The target was the iron-sulfur cluster assembly protein CyaY from Psychromonas ingrahamii.

Target sequence: MNDSEFIQLADQLYQKIEEKIEESGADVDYDQNGSLLTLEFENHTKLIINRQQPLHQVWLATLENGHHYDYNNGKWIDDRSGDEFLTFLSAAIFKQSKETVDFTE

Starting nanobody, numbered sequentially along the chain: QVQLQESGGGLVQAGGSLRLSCTTSGRTLRFYIISWFRQAPGEEREFVGAIMWVSDRPYYADSVKGRFTISRDNAKNTFYLQMNSLKTEDTAVYYCAAEGLGGEIYDPEEYKYWGQGTQVTVSS

The predicted pose of the binder on its target:
Amino acid sequence: MNDSEFIQLADQLYQKIEEKIEESGADVDYDQNGSLLTLEFENHTKLIINRQQPLHQVWLATLENGHHYDYNNGKWIDDRSGDEFLTFLSAAIFKQSKETVDFTE
Amino acid sequence: QVQLQESGGGLVQAGGSLRLSCTTSGRTLRFYIISWFRQAPGEEREFVGAIMWVSDRPYYADSVKGRFTISRDNAKNTFYLQMNSLKTEDTAVYYCAAEGLGGEIYDPEEYKYWGQGTQVTVSS
């Protein structure tokens, strides 16, 4: 995977996250600034998503942990646990905010 | 304001080991990347390794992979660089640096907060 392909895949991921938050009606504010996508909740806690272009990874920081995802066969996969990113993100949003955002199609 | 203080530098023979410490103070670093850089005389600052504060997954430069290990002690707000199998080319001033998420880990210009550095000298 080259850098251009990585950026396209990461941008598609960010767009999907934003679209699904809007579709859900959940009280989740999002802000994208360059490589950084920040989700902020009514209780003022955050989830931070960041792309690391030289590593071809997407990083997720929660209140409790940091996670690192590689793109593999159409999905972003945690490079240690093997967990799928969007599945984990949905759980993390619920844990921090009690809002439900479903990233499935 | 974030403050960083390195310690543990010194003189060591090639093949030896040394552990550097980076003690952090000031604001909570939960959404920060903590990195080690080094600079030999007349050279640019070189990435050594990095870790997110909330992660146990460090990243290393190819030149040190397998020899250096980053770890942390959250209770002490301290990050460590364990350096094994040291070579004379590892001689440098070692710096601890910190920055919020959003920057690339390899680029020293992405880091706002720096320690004063600690000298590591590896003799043949």
């Amino acid at each position: 995977m080259n850098d251009s392909e990585f950026i396209q895949l990461a941008d598609q991921l960010y767009q999907k996250i934003e679209e699904k938050i809007e579709e859900s009606g959940a009280d989740v504010d999002y802000d994208q600034n360059g490589s950084l996508l920040t989700l902020e909740f009514e209780n003022h806690t955050k989830l931070i998503i960041n792309r690391q272009q030289p590593l071809h990874q997407v990083w997720l920081a929660t209140l409790e942990n940091g996670h690192h995802y590689d793109y593999n066969n159409g999905k972003w996969i945690d490079d240690r646990s093997g967990d799928e990113f969007l599945t984990f993100l949905s759980a993390a949003i619920f844990k921090q905010s009690k809002e439900t955002v479903d990233f499935t199609e | 304001q974030v403050q960083l203080q390195e310690s543990g530098g010194g003189l060591v023979q090639a093949g030896g080991s040394l552990r550097l410490s980076c003690t952090t103070s000031g604001r909570t670093l939960r959404f920060y990347i903590i990195s080690w850089f080094r600079q030999a005389p007349g050279e640019e600052r070189e990435f050594v390794g990095a870790i997110m504060w909330v992660s146990d997954r460090p990243y290393y430069a190819d030149s040190v992979k397998g020899r250096f290990t980053i770890s942390r002690d959250n209770a002490k707000n301290t990050f460590y660089l364990q350096m094994n199998s040291l070579k004379t080319e590892d001689t440098a001033v070692y710096y601890c640096a910190a920055e919020g998420l959003g920057g690339e880990i390899y680029d020293p210009e992405e880091y706002k907060y720096w320690g004063q550095g600690t000298q590591v000298t590896v003799s043949s």

All structures and effects described here were computed, and binding was never measured.

The first mutant had valine in place of Phe31 in the binder's CDR1 and leucine in place of Glu104 in CDR3, and its predicted affinity was essentially unchanged. Neither it nor the starting design could be placed reliably on the target, so there were no contacts to interpret. The starting design remained the current lead.

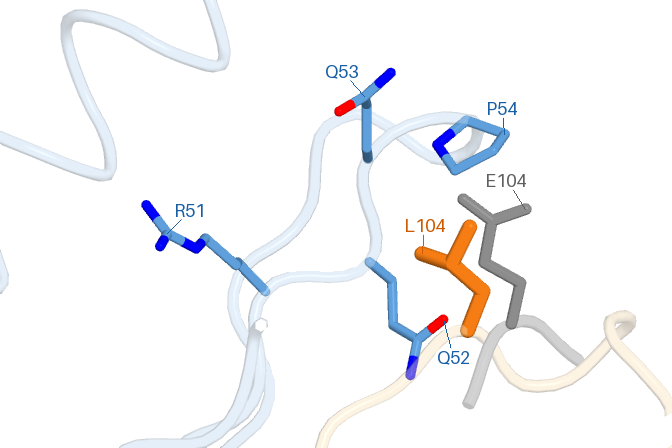
Leucine (orange) in place of binder Glu104 (gray), with target Arg51, Gln52, Gln53 and Pro54 in blue. Throughout, dashed lines are the polar contacts of just the one model drawn; some don't hold up in repeat predictions, and the text doesn't count them.

Tyrosine in place of Arg57 in CDR2, together with leucine in place of Ile105 in CDR3, was predicted to be harmful. The binding geometry was still uncertain, and the loss could not be assigned to either swap. Both were discarded.

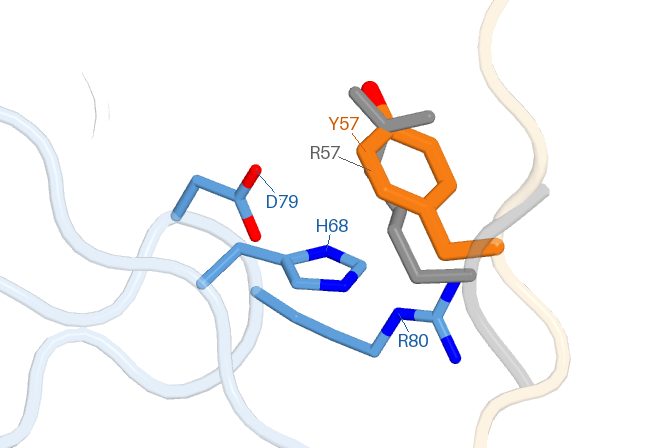
Tyrosine in place of binder Arg57, with target His68, Asp79 and Arg80.

With isoleucine in place of Gly103 in CDR3, predicted affinity was much higher. The binder now adopted a well-defined position, in which the backbone of Ile103 hydrogen-bonded to target Gln52. Since this bond did not involve the side chain, isoleucine may have acted by restricting a flexible loop to a shape that suited the target. This mutant became the current lead.

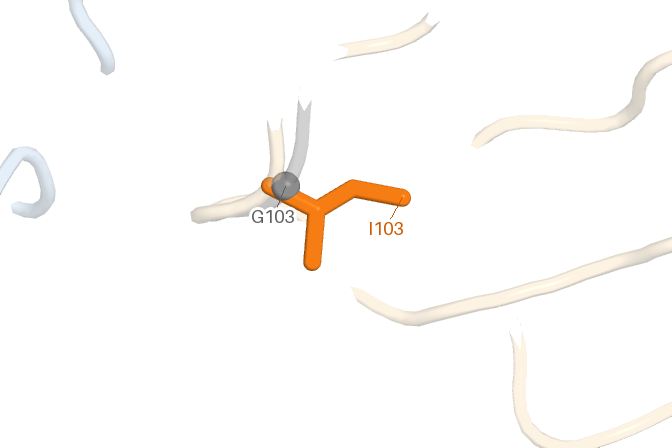
Isoleucine in place of binder Gly103, with no target residue near enough to be shown.

Tryptophan in place of Ile33 in CDR1 was predicted to destabilize the complex severely. Ile33 had packed against target Trp59, whereas the mutant had no dependable binding mode. The space beside that target ring probably could not accommodate a second indole, and isoleucine was retained.

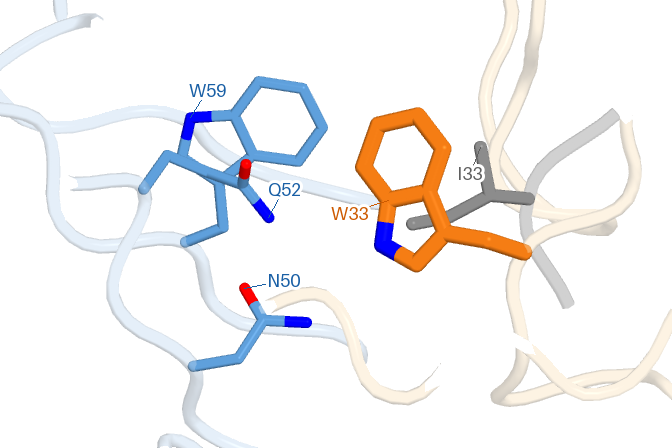
Tryptophan in place of binder Ile33, with target Asn50, Gln52 and Trp59.

Arginine in place of Val54 in CDR2 lowered predicted affinity sharply. In the current lead, Val54 lay against target Ala61 and Asn65 and formed a backbone-to-backbone hydrogen bond with target Gly66. The mutant could not be positioned with confidence and was dropped. A long, charged side chain seemed ill suited to a spot where the two backbones came so close.

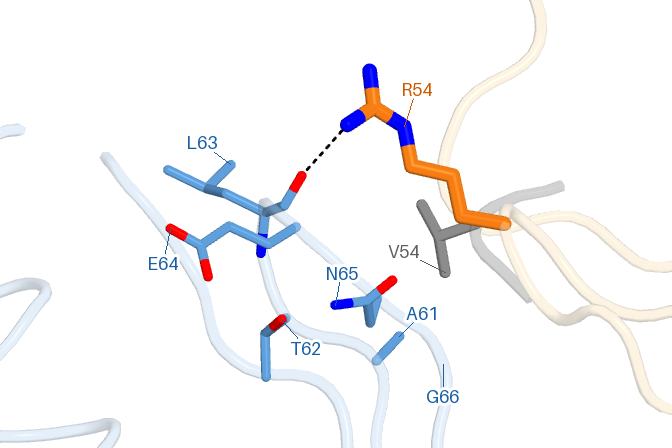
Arginine in place of binder Val54, with the target segment from Ala61 to Gly66.

A mutant with glutamate in place of both Arg57 and Pro58 in CDR2 had much lower predicted affinity. Binder Arg57 had formed a salt bridge with target Asp79 and rested against target His68 and Arg80, despite the latter's like charge, while Pro58 only grazed Arg80. After the swaps, the binder's placement became uncertain. Repulsion from target Asp78 and Asp79 was a plausible cause, but removing the proline could also have loosened the backbone. Neither swap was kept.

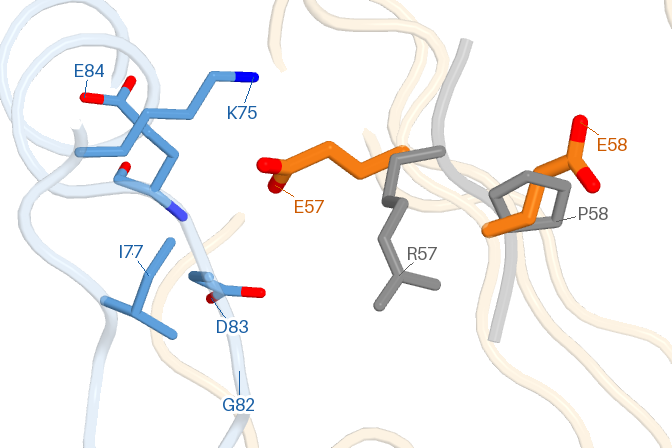
Glutamate in place of binder Arg57 and Pro58, with the old binder overlaid on the new pose and target Lys75, Ile77, Gly82, Asp83 and Glu84 shown.

Asparagine in place of Val54 was predicted to destabilize the complex. It kept the backbone bond to target Gly66 and added a hydrogen bond to the backbone of target Glu64, but gave up valine's packing on Ala61 and Asn65. Other contacts shifted too, with binder Tyr59 exchanging its packing on target His68 for a hydrogen bond. The new polar contacts apparently did not make up for the lost nonpolar fit, and valine stayed.

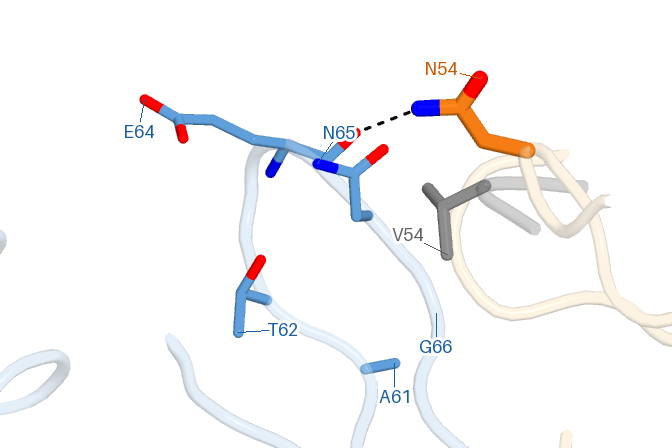
Asparagine in place of binder Val54, with target Ala61, Thr62, Glu64, Asn65 and Gly66.

Aspartate in place of Glu104 in CDR3 was predicted to stabilize the complex greatly. Both residues packed against target Pro54, so the contacts did not explain the gain. The shorter side chain may simply have fitted better beside this target helix while carrying the same charge. The mutant, bearing Ile103 and Asp104, became the current lead.

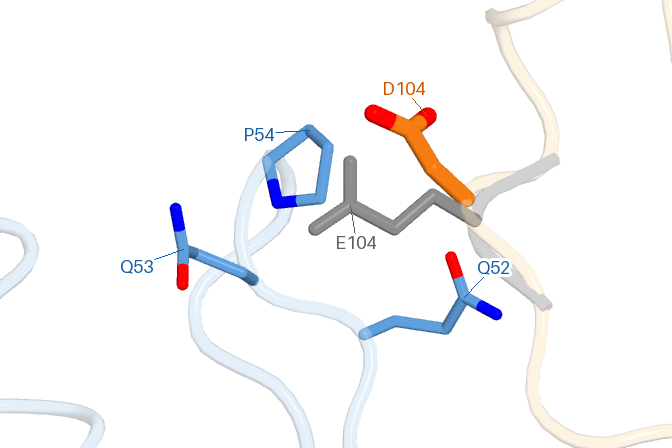
Aspartate in place of binder Glu104, with target Gln52, Gln53 and Pro54.

Phenylalanine in place of Asp104 was predicted to be very harmful. Aspartate had sat against target Pro54, but with the aromatic ring no reliable complex emerged. Together with the glutamate result, this suggested a preference for a short side chain, although the loss of charge may also have mattered. Asp104 was retained.

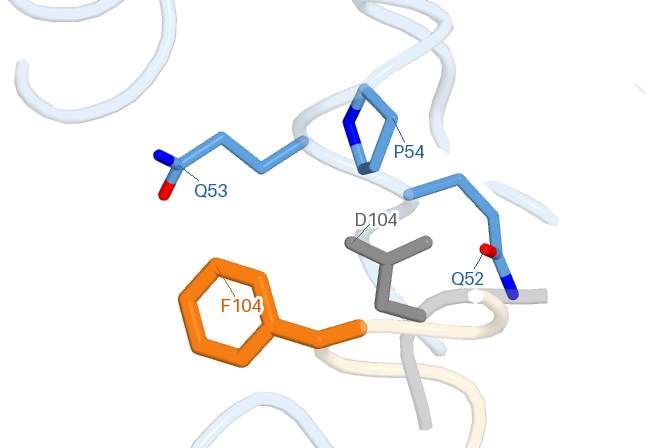
Phenylalanine in place of binder Asp104, with target Gln52, Gln53 and Pro54.

With glycine in place of Ser55 in CDR2, predicted affinity fell steeply. Serine had packed against target Gly66, whereas glycine only brushed Asn65 and Gly66. Binder Val54 also lost contact with target Ala61, and the backbone of binder Ile105 lost its hydrogen bond to target Gln52. Added flexibility may have unsettled the interface well beyond the swap, which was not kept.

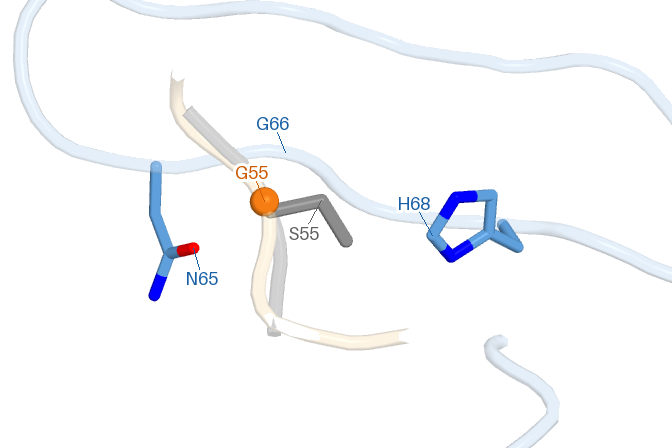
Glycine in place of binder Ser55, with target Asn65, Gly66 and His68.

Leucine in place of Tyr59 in CDR2 gave slightly lower predicted affinity. Tyrosine had reached target Leu55, Gln57, Trp59 and His68 and hydrogen-bonded to Gln57, while leucine touched only Trp59 and His68. Binder Met52 and Val54 also lost contacts. However, binder Arg57 gained a hydrogen bond to target His67 and a salt bridge with target Asp78, which perhaps limited the cost. The current lead was unchanged.

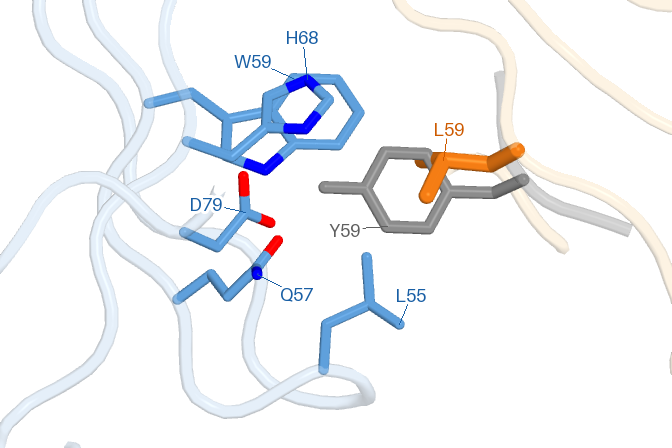
Leucine in place of binder Tyr59, with target Leu55, Gln57, Trp59, His68 and Asp79.

Valine in place of Met52 in CDR2 was predicted to destabilize the complex strongly. Methionine had spanned target Trp59, Gly66 and His68, and valine no longer reached Gly66. Nearby, binder Val54 lost both its packing on target Ala61 and its backbone bond to Gly66. New contacts elsewhere, such as binder Leu101 on target Trp59, did not compensate. Methionine was kept, its length probably helping to seat CDR2 across the target's strands.

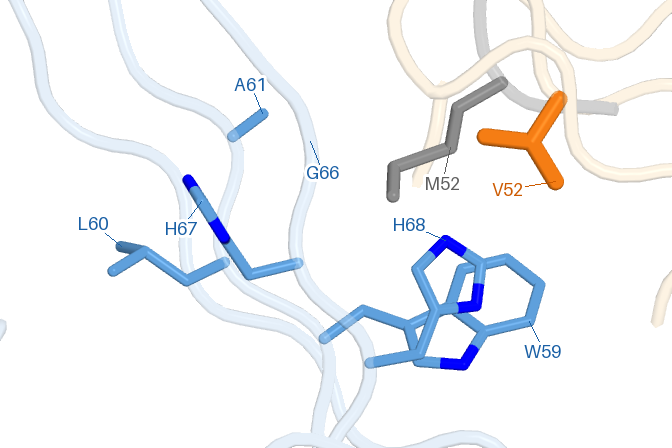
Valine in place of binder Met52, with target Trp59, Ala61, Gly66 and His68.

The mutant with valine in place of Tyr106 in CDR3 had far lower predicted affinity. Tyrosine had covered both Pro54 and Leu55 of the target helix, but valine reached only Pro54. Although binder Ile105 picked up contact with Leu55, binder Arg30, Val54 and Ser55 lost their packing on target Leu63, Ala61 and Gly66, respectively. The large ring appeared to help orient the whole binder, and it was retained.

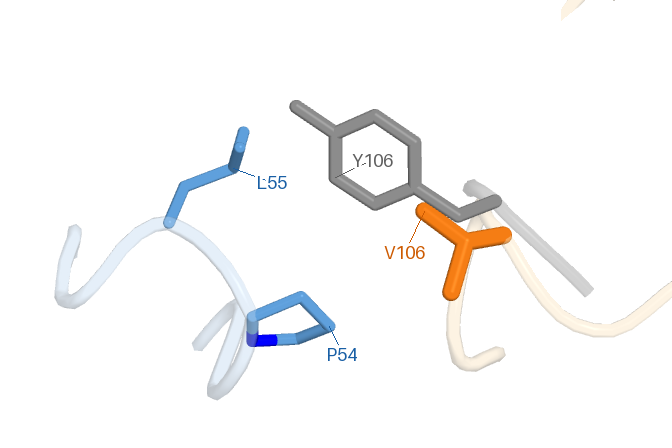
Valine in place of binder Tyr106, with target Pro54 and Leu55.

Asparagine in place of Tyr59 was predicted to be harmful. Of tyrosine's partners on the target, only Trp59 remained. As with leucine, binder Arg57 gained a salt bridge with target Asp78, and binder Val54 lost its backbone bond to target Gyl66. The larger penalty than with leucine suggested a need for a hydrophobic side chain that also reached target His68. The swap was discarded.

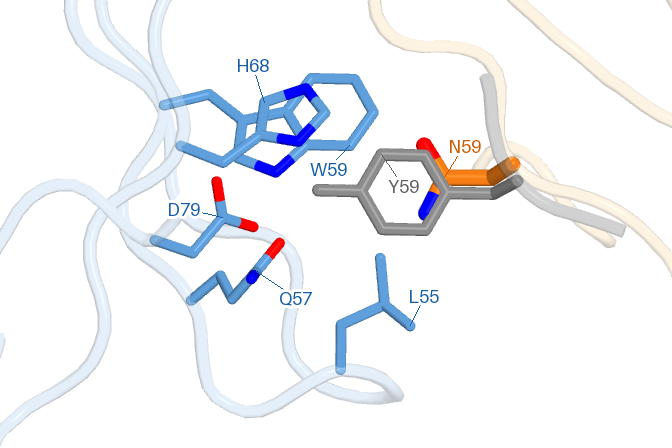
Asparagine in place of binder Tyr59, with target Leu55, Gln57, Trp59, His68 and Asp79.

Isoleucine in place of Val54 was predicted to be harmless but brought no clear gain. It packed against target Glu64 and Asn65, without valine's Ala61 contact or Gly66 bond, and binder Arg57 gained packing on target Asp79. The position thus seemed to tolerate branched nonpolar residues better than asparagine or arginine. The current lead kept valine.

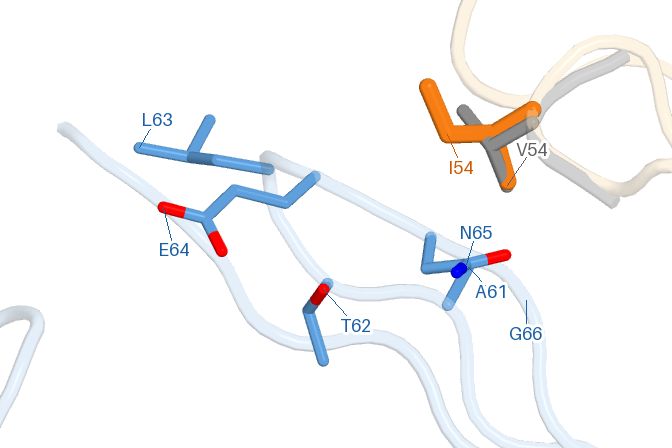
Isoleucine in place of binder Val54, with the target segment from Ala61 to Gly66.

Isoleucine in place of Tyr59, combined with glutamate in place of Gly100 in CDR3, was predicted to be slightly helpful. Like leucine, isoleucine touched only target Trp59 and His68, and binder Arg57 again gained bonds to target His67 and Asp78. Binder Met52 lost contact with target His68, and binder Val54 and Asp56 lost backbone hydrogen bonds to target Gly66 and Arg80. Neither residue at position 100 made a persistent target contact. The contacts therefore did not explain the small gain, and neither swap could be credited alone. Both were carried forward.

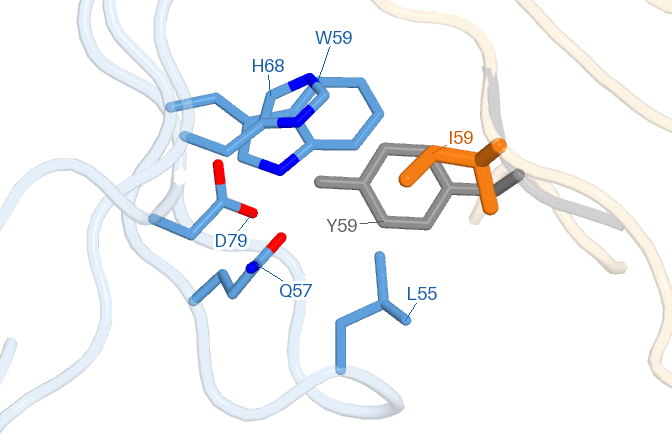
Isoleucine in place of binder Tyr59, with target Leu55, Gln57, Trp59, His68 and Asp79.

This last mutant was the best design overall, differing from the start by Ile59, Glu100, Ile103 and Asp104. Its interface was modelled with confidence, and its predicted affinity was much higher than that of the starting nanobody.

Final sequence: QVQLQESGGGLVQAGGSLRLSCTTSGRTLRFYIISWFRQAPGEEREFVGAIMWVSDRPIYADSVKGRFTISRDNAKNTFYLQMNSLKTEDTAVYYCAAEELGIDIYDPEEYKYWGQGTQVTVSS

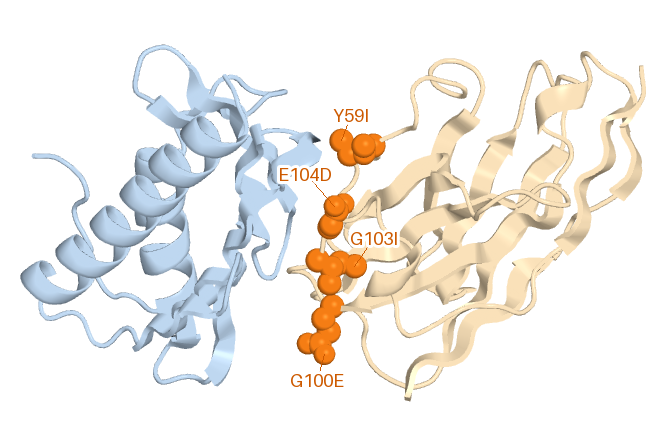
The final complex, with the target in pale blue, the binder in pale orange and side chains that differ from the start as orange spheres.

Overall, the predictions favored a binder that surrounded target Trp59 with nonpolar side chains, here Ile33, Met52, Ile59 and Ile105. In CDR2, they favored a long side chain at 52, valine or isoleucine at 54, serine over glycine at 55, and a largely hydrophobic residue at 59. Binder Arg57 paired with target Asp78 and Asp79, and binder Asp56 with target Arg80. In CDR3, the preferences were isoleucine over glycine at 103, a short acidic residue at 104, and tyrosine at 106 to cover target Pro54 and Leu55. Binder Arg30 on target Leu63, and binder Phe31 and Leu101 on target Ile48, extended the modelled interface, though none was varied alone. The predictions argued against bulky aromatics at 33 and 104, arginine at 54, asparagine at 54 or 59, paired glutamates at 57 and 58, and shortening the side chains at 52 and 106.